# Shaping a nanobody against a Leptospira SCP-2 family protein

The target is an SCP-2 sterol transfer family protein from Leptospira, possibly a single domain of it: MEADNMINSTILECLTLFQEKVNENPRMKTLLKNWNPIILVESNDLNDKYFLTIKDTRIVDIQNNYSEDINHLIHLRANSENIVSVFSGKLNPANAFLNGTLEVFAQEKDQIKLDAISLVLWGI

The starting binder is a nanobody of 125 residues: QVQLQESGGGLVQAGGSLRLSCAASGRTSSINAMGWFRQAPGKEREFVAAILWIVDYTKYVDSVKGRFTISRDNSKNTVYLEMNSLKPEDTAVYYCGALRLLPSQIVQPDGYDYWGQGTQVTVSS

This is the structural model for those sequences.
Amino acid sequence: MEADNMINSTILECLTLFQEKVNENPRMKTLLKNWNPIILVESNDLNDKYFLTIKDTRIVDIQNNYSEDINHLIHLRANSENIVSVFSGKLNPANAFLNGTLEVFAQEKDQIKLDAISLVLWGI
Amino acid sequence: QVQLQESGGGLVQAGGSLRLSCAASGRTSSINAMGWFRQAPGKEREFVAAILWIVDYTKYVDSVKGRFTISRDNSKNTVYLEMNSLKPEDTAVYYCGALRLLPSQIVQPDGYDYWGQGTQVTVSS
Repeated sequence: MEADNMINSTILECLTLFQEKVNENPRMKTLLKNWNPIILVESNDLNDKYFLTIKDTRIVDIQNNYSEDINHLIHLRANSENIVSVFSGKLNPANAFLNGTLEVFAQEKDQIKLDAISLVLWGI
Repeated sequence: QVQLQESGGGLVQAGGSLRLSCAASGRTSSINAMGWFRQAPGKEREFVAAILWIVDYTKYVDSVKGRFTISRDNSKNTVYLEMNSLKPEDTAVYYCGALRLLPSQIVQPDGYDYWGQGTQVTVSS
């Protein structure tokens, strides 16, 4: 394992585990059907950005840059601690949204889908 | 608007079984989950079980796991709660709720937008 990989942010490690958890869950074949957003995860304390690509009922890619036009963008913003807590299942995303610790820039139906993903993964 | 009607409550001896039904009518296409809650006299409304609409995902409070089963009939906009091995501690008014917007609030009464009038379940020793 290269030392540069060990310097990668806690957020990237968390999102990689989240990707694995989503991709192994058989309920995602129904829940993510015909739903192909790019999800931008932004830390407001570290100014990190991670772009998750949803395609074919999976998270197929995680990048810290994205240079193409995005037709279906969902944007989540919080401090790094709260991002890790949400994406590791330790913080209920609806509660975080309602109290302002997680900002969600998405249409209503995308937010419902994100919330359902969290419930299916962790039972929140 | 969505209307919810519970049925199937009653009096049963400990160890017995009941099946509750909750029929949804009105603008039911806006519903993303339905759940059962219960309230005993002098206590807060407690989560019992819930089911998501778009996937077959269910959740139960620990005290009813293995005894209660929630299910739904998509063609009838109806959810059921099959209650087996009933205990006196299960005595309560059972309410059906419907949730629109935040599925991860599925265990929280405040996350539910519509409620039925309730059906009494009484379990005698």

The site is mostly helical. Target residues L31, A94, L98, I112, A116, L119 and V120 offer nonpolar surface, interspersed with the polar R27, N92, N95, E108 and D115, and the chain ends alongside at G123 and I124. The binder's CDR2 covers the side around R27 and G123, while CDR3 lies across A94, I112 and D115. Both loops touch target L119.

Residues are numbered sequentially along each chain, without an antibody numbering scheme. All structures and binding outcomes here are predictions from modelling, not measurements. Each round makes one replacement in the parent sequence, the best design up to that point, and is compared with it.

## The CDR2 edge and the polar centre

The first round, K59R, leaves the modelled interaction essentially unchanged. The binder's lysine already lies against target G123 and hydrogen bonds to its backbone, and arginine repeats that bond. Elsewhere, binder N32 meets target I112 and binder R100 forms a salt bridge with target E108, with no net benefit. The parent keeps lysine.

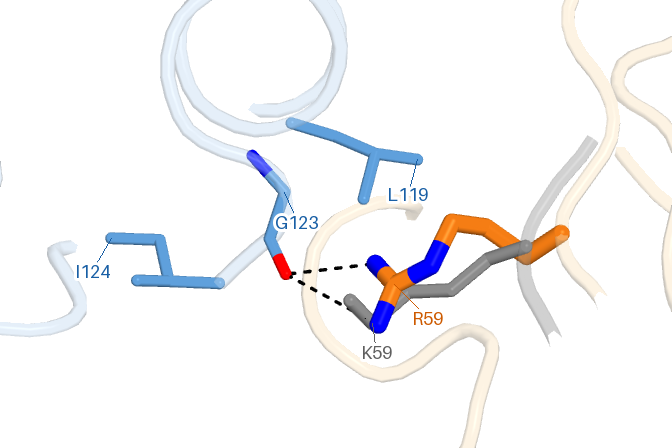
K59R beside target L119, G123 and I124, with the old side chain in gray, the new one in orange and target residues in blue. Here and below, any dashes link polar atoms that lie close in one sampled model; the discussion ignores those that don't recur across predictions.

S104N, in CDR3, is predicted to be severely damaging. The serine rests against target P93 and hydrogen bonds to N92 and D115 through both its side chain and its backbone. With asparagine, the model finds no reliable placement for the binder, so there are no new contacts to inspect. The larger amide probably cannot fit where a small hydroxyl does, and serine stays.

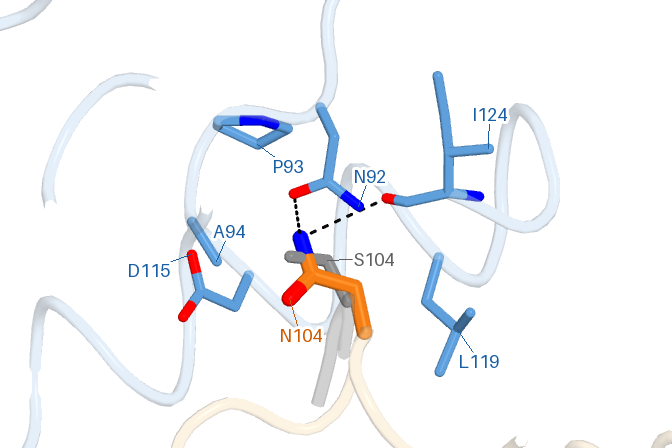
S104N with target N92, P93, A94 and D115.

## Around target L119

The calculation treats Y57W as neutral. The binder's tyrosine lies across target R27, L119 and V120 and hydrogen bonds to the L119 backbone. Tryptophan covers the same residues and reaches G123 but lacks that bond, so extra surface may be offsetting a polar loss. The N32 and R100 contacts appear again, and the replacement is not adopted.

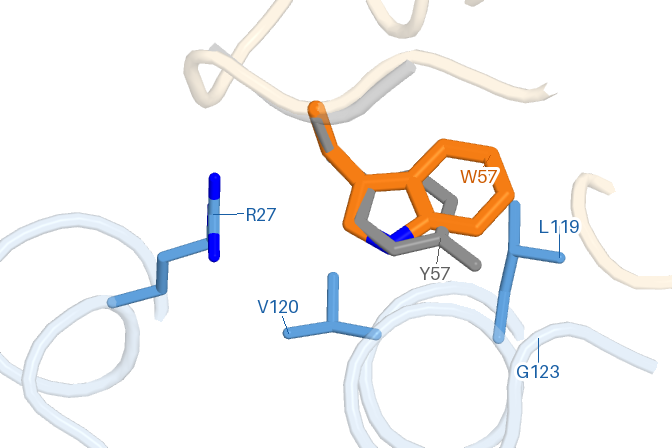
Y57W with target R27, L119, V120 and G123.

With I106L, the modelled interaction gets weaker. Either side chain touches target L119, but CDR2 loosens: binder I54 leaves target L31, and the hydrogen bonds from binder D56 to R27 and from Y57 to L119 disappear. Moving the side chain's branch point may alter how the two loops sit together. Isoleucine is retained.

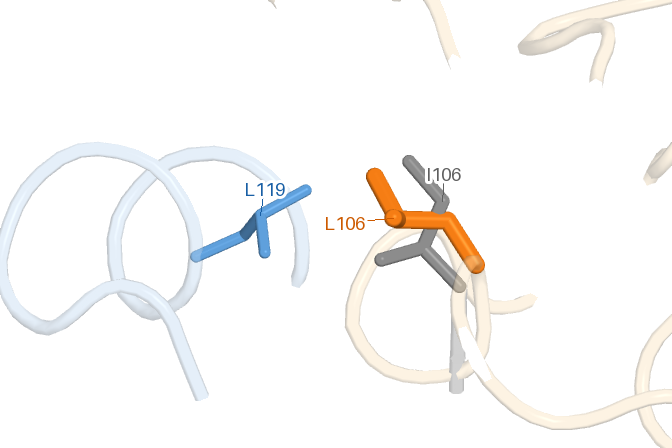
I106L next to target L119.

L52W is strongly disfavored by the calculation. The binder's leucine sits against target L119, whereas the tryptophan variant has no dependable bound arrangement. An indole may simply be too large here, although there is no trustworthy structure in which to check. The starting design remains the parent.

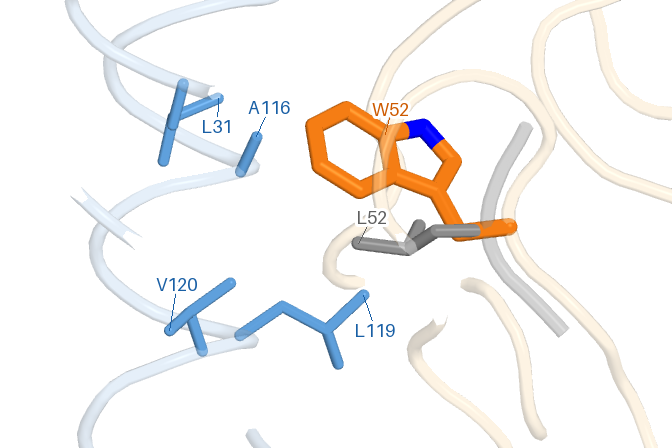
L52W with target L31, A116, L119 and V120.

## CDR3 along the helix from E108 to D115

L101F is predicted to be advantageous. The binder's leucine touches only target E108, while phenylalanine extends over Q111 and I112 too, plausibly covering more of the helix with its flat ring. Binder R100 also pairs with E108, though that bridge has already appeared without any gain.

CDR2 adjusts as well. Binder V55 picks up target V120, Y57 loses V120 and its bond to L119, and K59 gives up its bond to G123 and rests against I124. This design becomes the parent sequence.

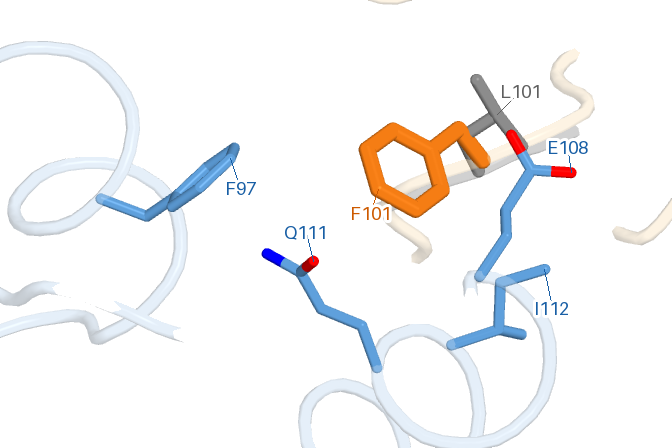
L101F with target F97, E108, Q111 and I112.

P103L is predicted to be tolerated, with no gain. In this parent the binder's proline contacts target I112 and D115. Leucine adds A116 and, having the backbone NH that proline lacks, hydrogen bonds to D115. However, binder S104 loses its own backbone bond to D115, and L102 loses contact with it. Amid other small shifts, this looks like an even trade, and proline stays.

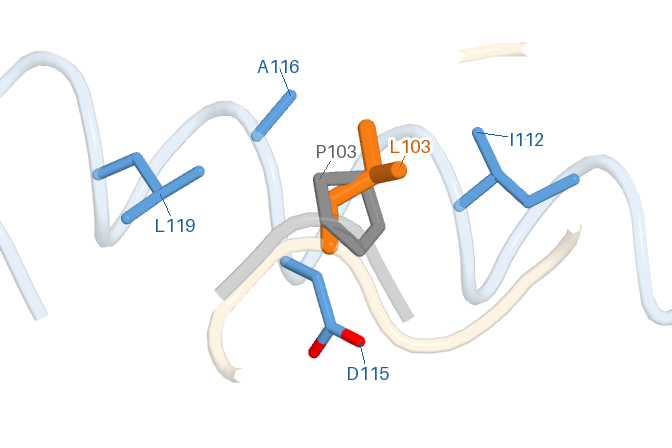
P103L with target I112, D115, A116 and L119.

## The target's C-terminus and the A94 patch

When K59R is made on the F101 parent, the modelled interaction gets stronger. Here the binder's lysine only leans on target I124, whereas arginine lies against G123 and restores the hydrogen bond to its backbone. Among the accompanying shifts, binder Y57 regains target V120 and I106 moves from I124 to L119.

Arginine now has a missing bond to supply, which may be why the same replacement made no difference in the starting design. R59 is carried forward.

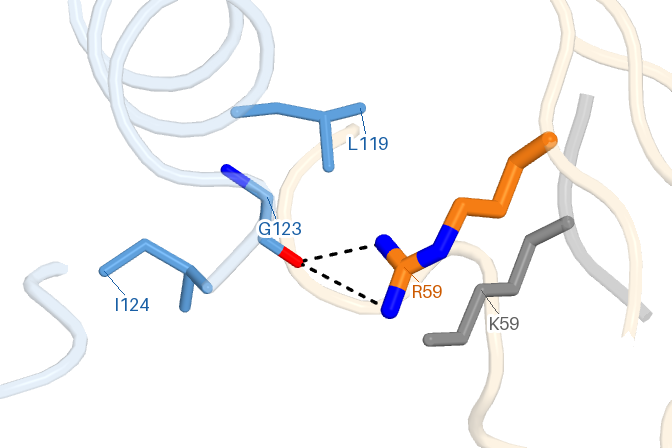
K59R on the F101 parent, with target L119, G123 and I124.

Q105L is favored by the calculation. The binder's glutamine touches target A94 and hydrogen bonds to N95. Leucine keeps the A94 contact and gives up the bond, with nothing else changing, so the contacts alone do not explain the gain. A nonpolar side chain may suit the alanine better, and a hydrogen bond that competes with water can be worth little. L105 joins F101 and R59 in the parent.

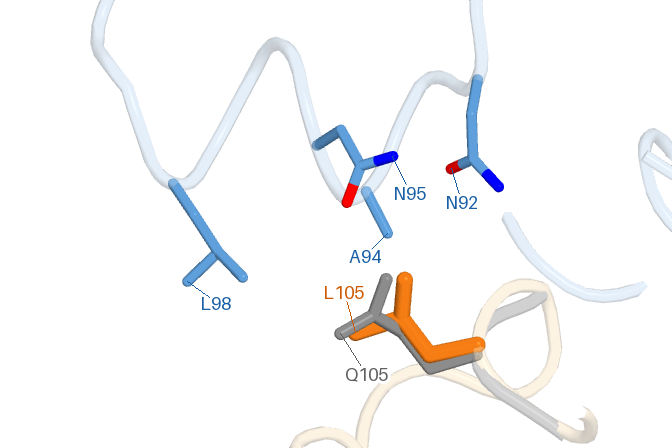
Q105L with target N92, A94, N95 and L98.

Reversing a charge with R59E is predicted to be damaging. Glutamate touches target I124 but cannot donate arginine's hydrogen bond to the G123 backbone, and the nearby C-terminal carboxylate may repel it. Binder V107 gains I124, while S104 loses its backbone bond to N92 and I106 leaves L119. Arginine is kept.

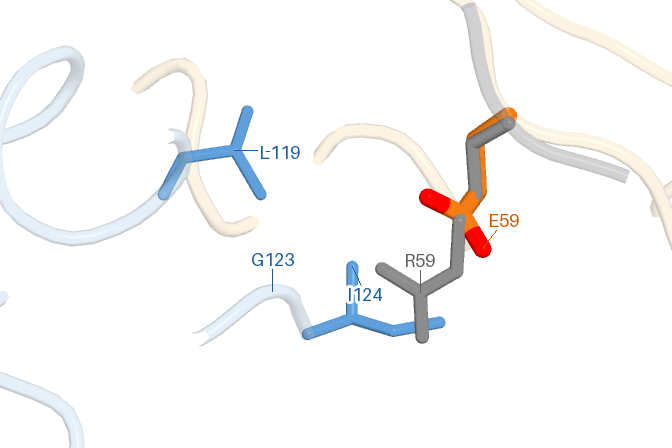
R59E beside target L119, G123 and I124.

## CDR3 from D115 to I124

P103L, made on the parent that now carries R59 and L105, is disfavored by the calculation. Proline already reaches target I112, D115 and A116 here, so leucine covers no additional residue. It again bonds to D115 through its backbone, but binder S104 now loses both its backbone and side-chain bonds to that aspartate, and L102 again loses contact with it.

New contacts from binder L102 to target F97, and from S104 to P93 and A94, apparently do not compensate. Leucine seems to gain less and disturb more than it did before, and the parent keeps proline.

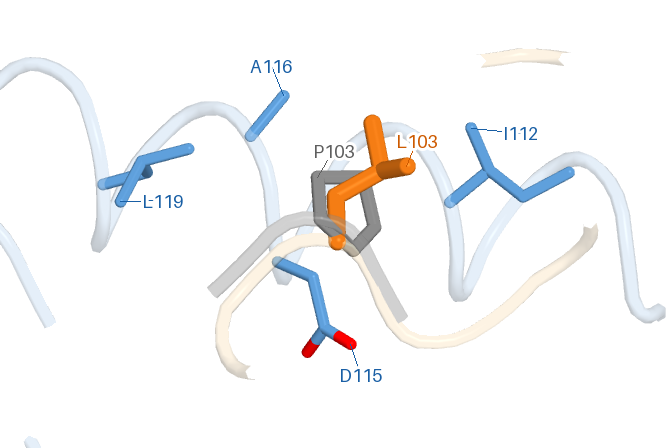
P103L on the parent carrying R59 and L105, with target I112, D115, A116 and L119.

V107L makes no appreciable difference to the modelled interaction. The binder's valine has no consistent contact with the target, and leucine only grazes G123 and I124. The position is probably too peripheral for an extra carbon to matter, and valine remains.

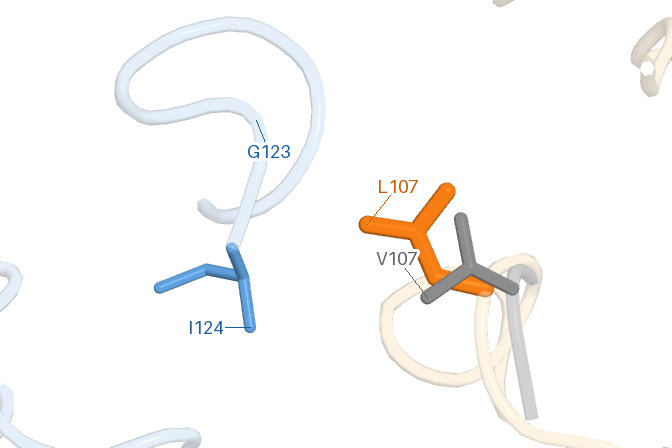
V107L near target G123 and I124.

## Side-chain shape at L119 and I112

Trimming the side chain with I106V weakens the modelled interaction. Valine still touches target L119 and the other contacts hold, so the pattern offers no direct explanation. Since leucine also fares worse here, isoleucine's combination of length and branching may give the closest fit. It stays in the parent.

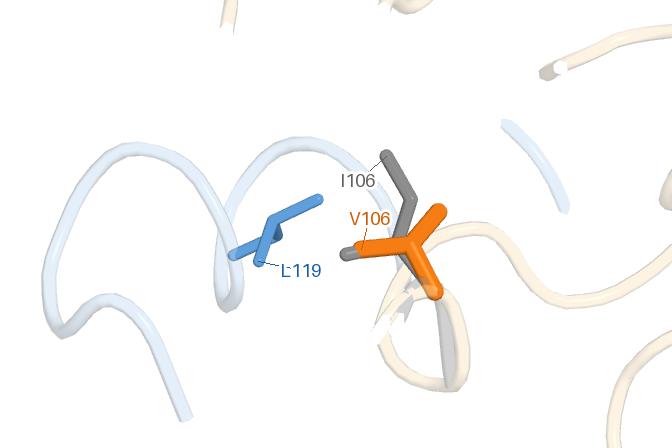
I106V next to target L119.

For L52I, the modelled interaction gets much weaker. Isoleucine still meets target L119, and binder V55 gains V120. But binder D56 loses its backbone bond to R27, R59 no longer lies snugly against G123, and L102 leaves target L98. Branching next to the backbone may displace CDR2, with effects reaching CDR3. Together with the tryptophan result, this suggests a tight shape requirement, and leucine is retained.

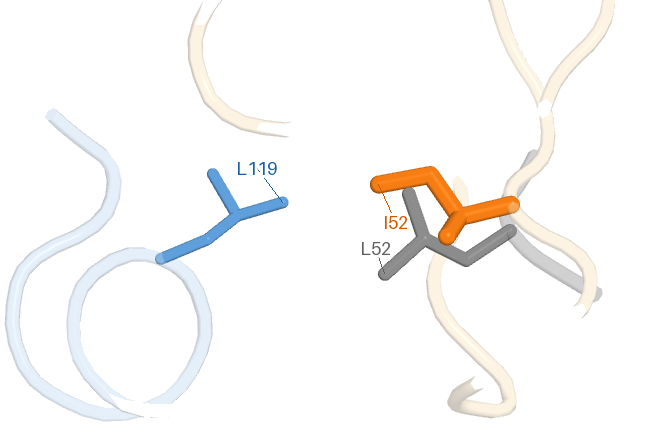
L52I next to target L119.

The reversion F101L is predicted to be damaging. Leucine touches target E108 and I112 but falls short of Q111. Binder S104 adds contact with D115, while L52 slips off L119. The comparison supports the ring's contribution even with R59 and L105 present, so phenylalanine stays.

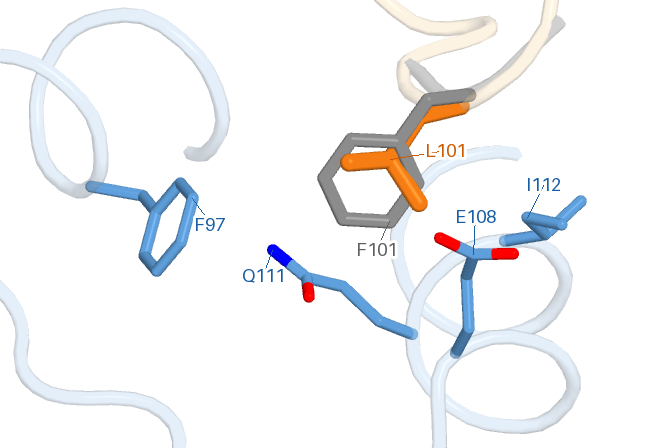
F101L with target F97, E108, Q111 and I112.

## What the target wants

The best design combines K59R, L101F and Q105L. Its modelled interaction is much stronger than the starting design's, and its interface is predicted with confidence: QVQLQESGGGLVQAGGSLRLSCAASGRTSSINAMGWFRQAPGKEREFVAAILWIVDYTRYVDSVKGRFTISRDNSKNTVYLEMNSLKPEDTAVYYCGALRFLPSLIVQPDGYDYWGQGTQVTVSS

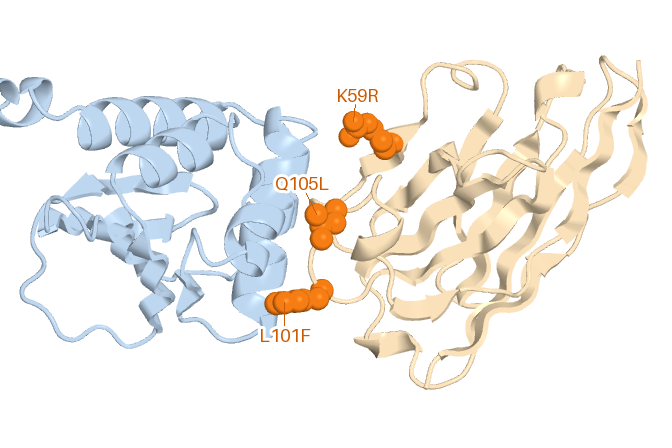
The final complex, with the target in pale blue, the binder in pale orange and side chains that differ from the start as orange spheres.

The predictions favor closely fitted nonpolar side chains around a small polar anchor. That anchor is binder S104, bonded to target N92 and D115, with proline preferred beside it at 103. Against target L119, they favor leucine at binder position 52 and isoleucine at 106, while either tyrosine or tryptophan serves at 57. Binder I54, V55, D56, R100 and L102 also contribute contacts, but their preferences are untested.

Toward the edges, the calculation prefers phenylalanine at binder position 101 over target E108, Q111 and I112, and leucine at 105 against A94. With F101 present, it favors arginine at 59 as a donor to the G123 backbone. It argues against an acid at 59, enlarging 104 or 52, and disturbing the bonds between S104 and D115. Even conservative swaps at 52 and 106 are predicted to weaken binding, so side-chain shape appears to matter as much as hydrophobicity.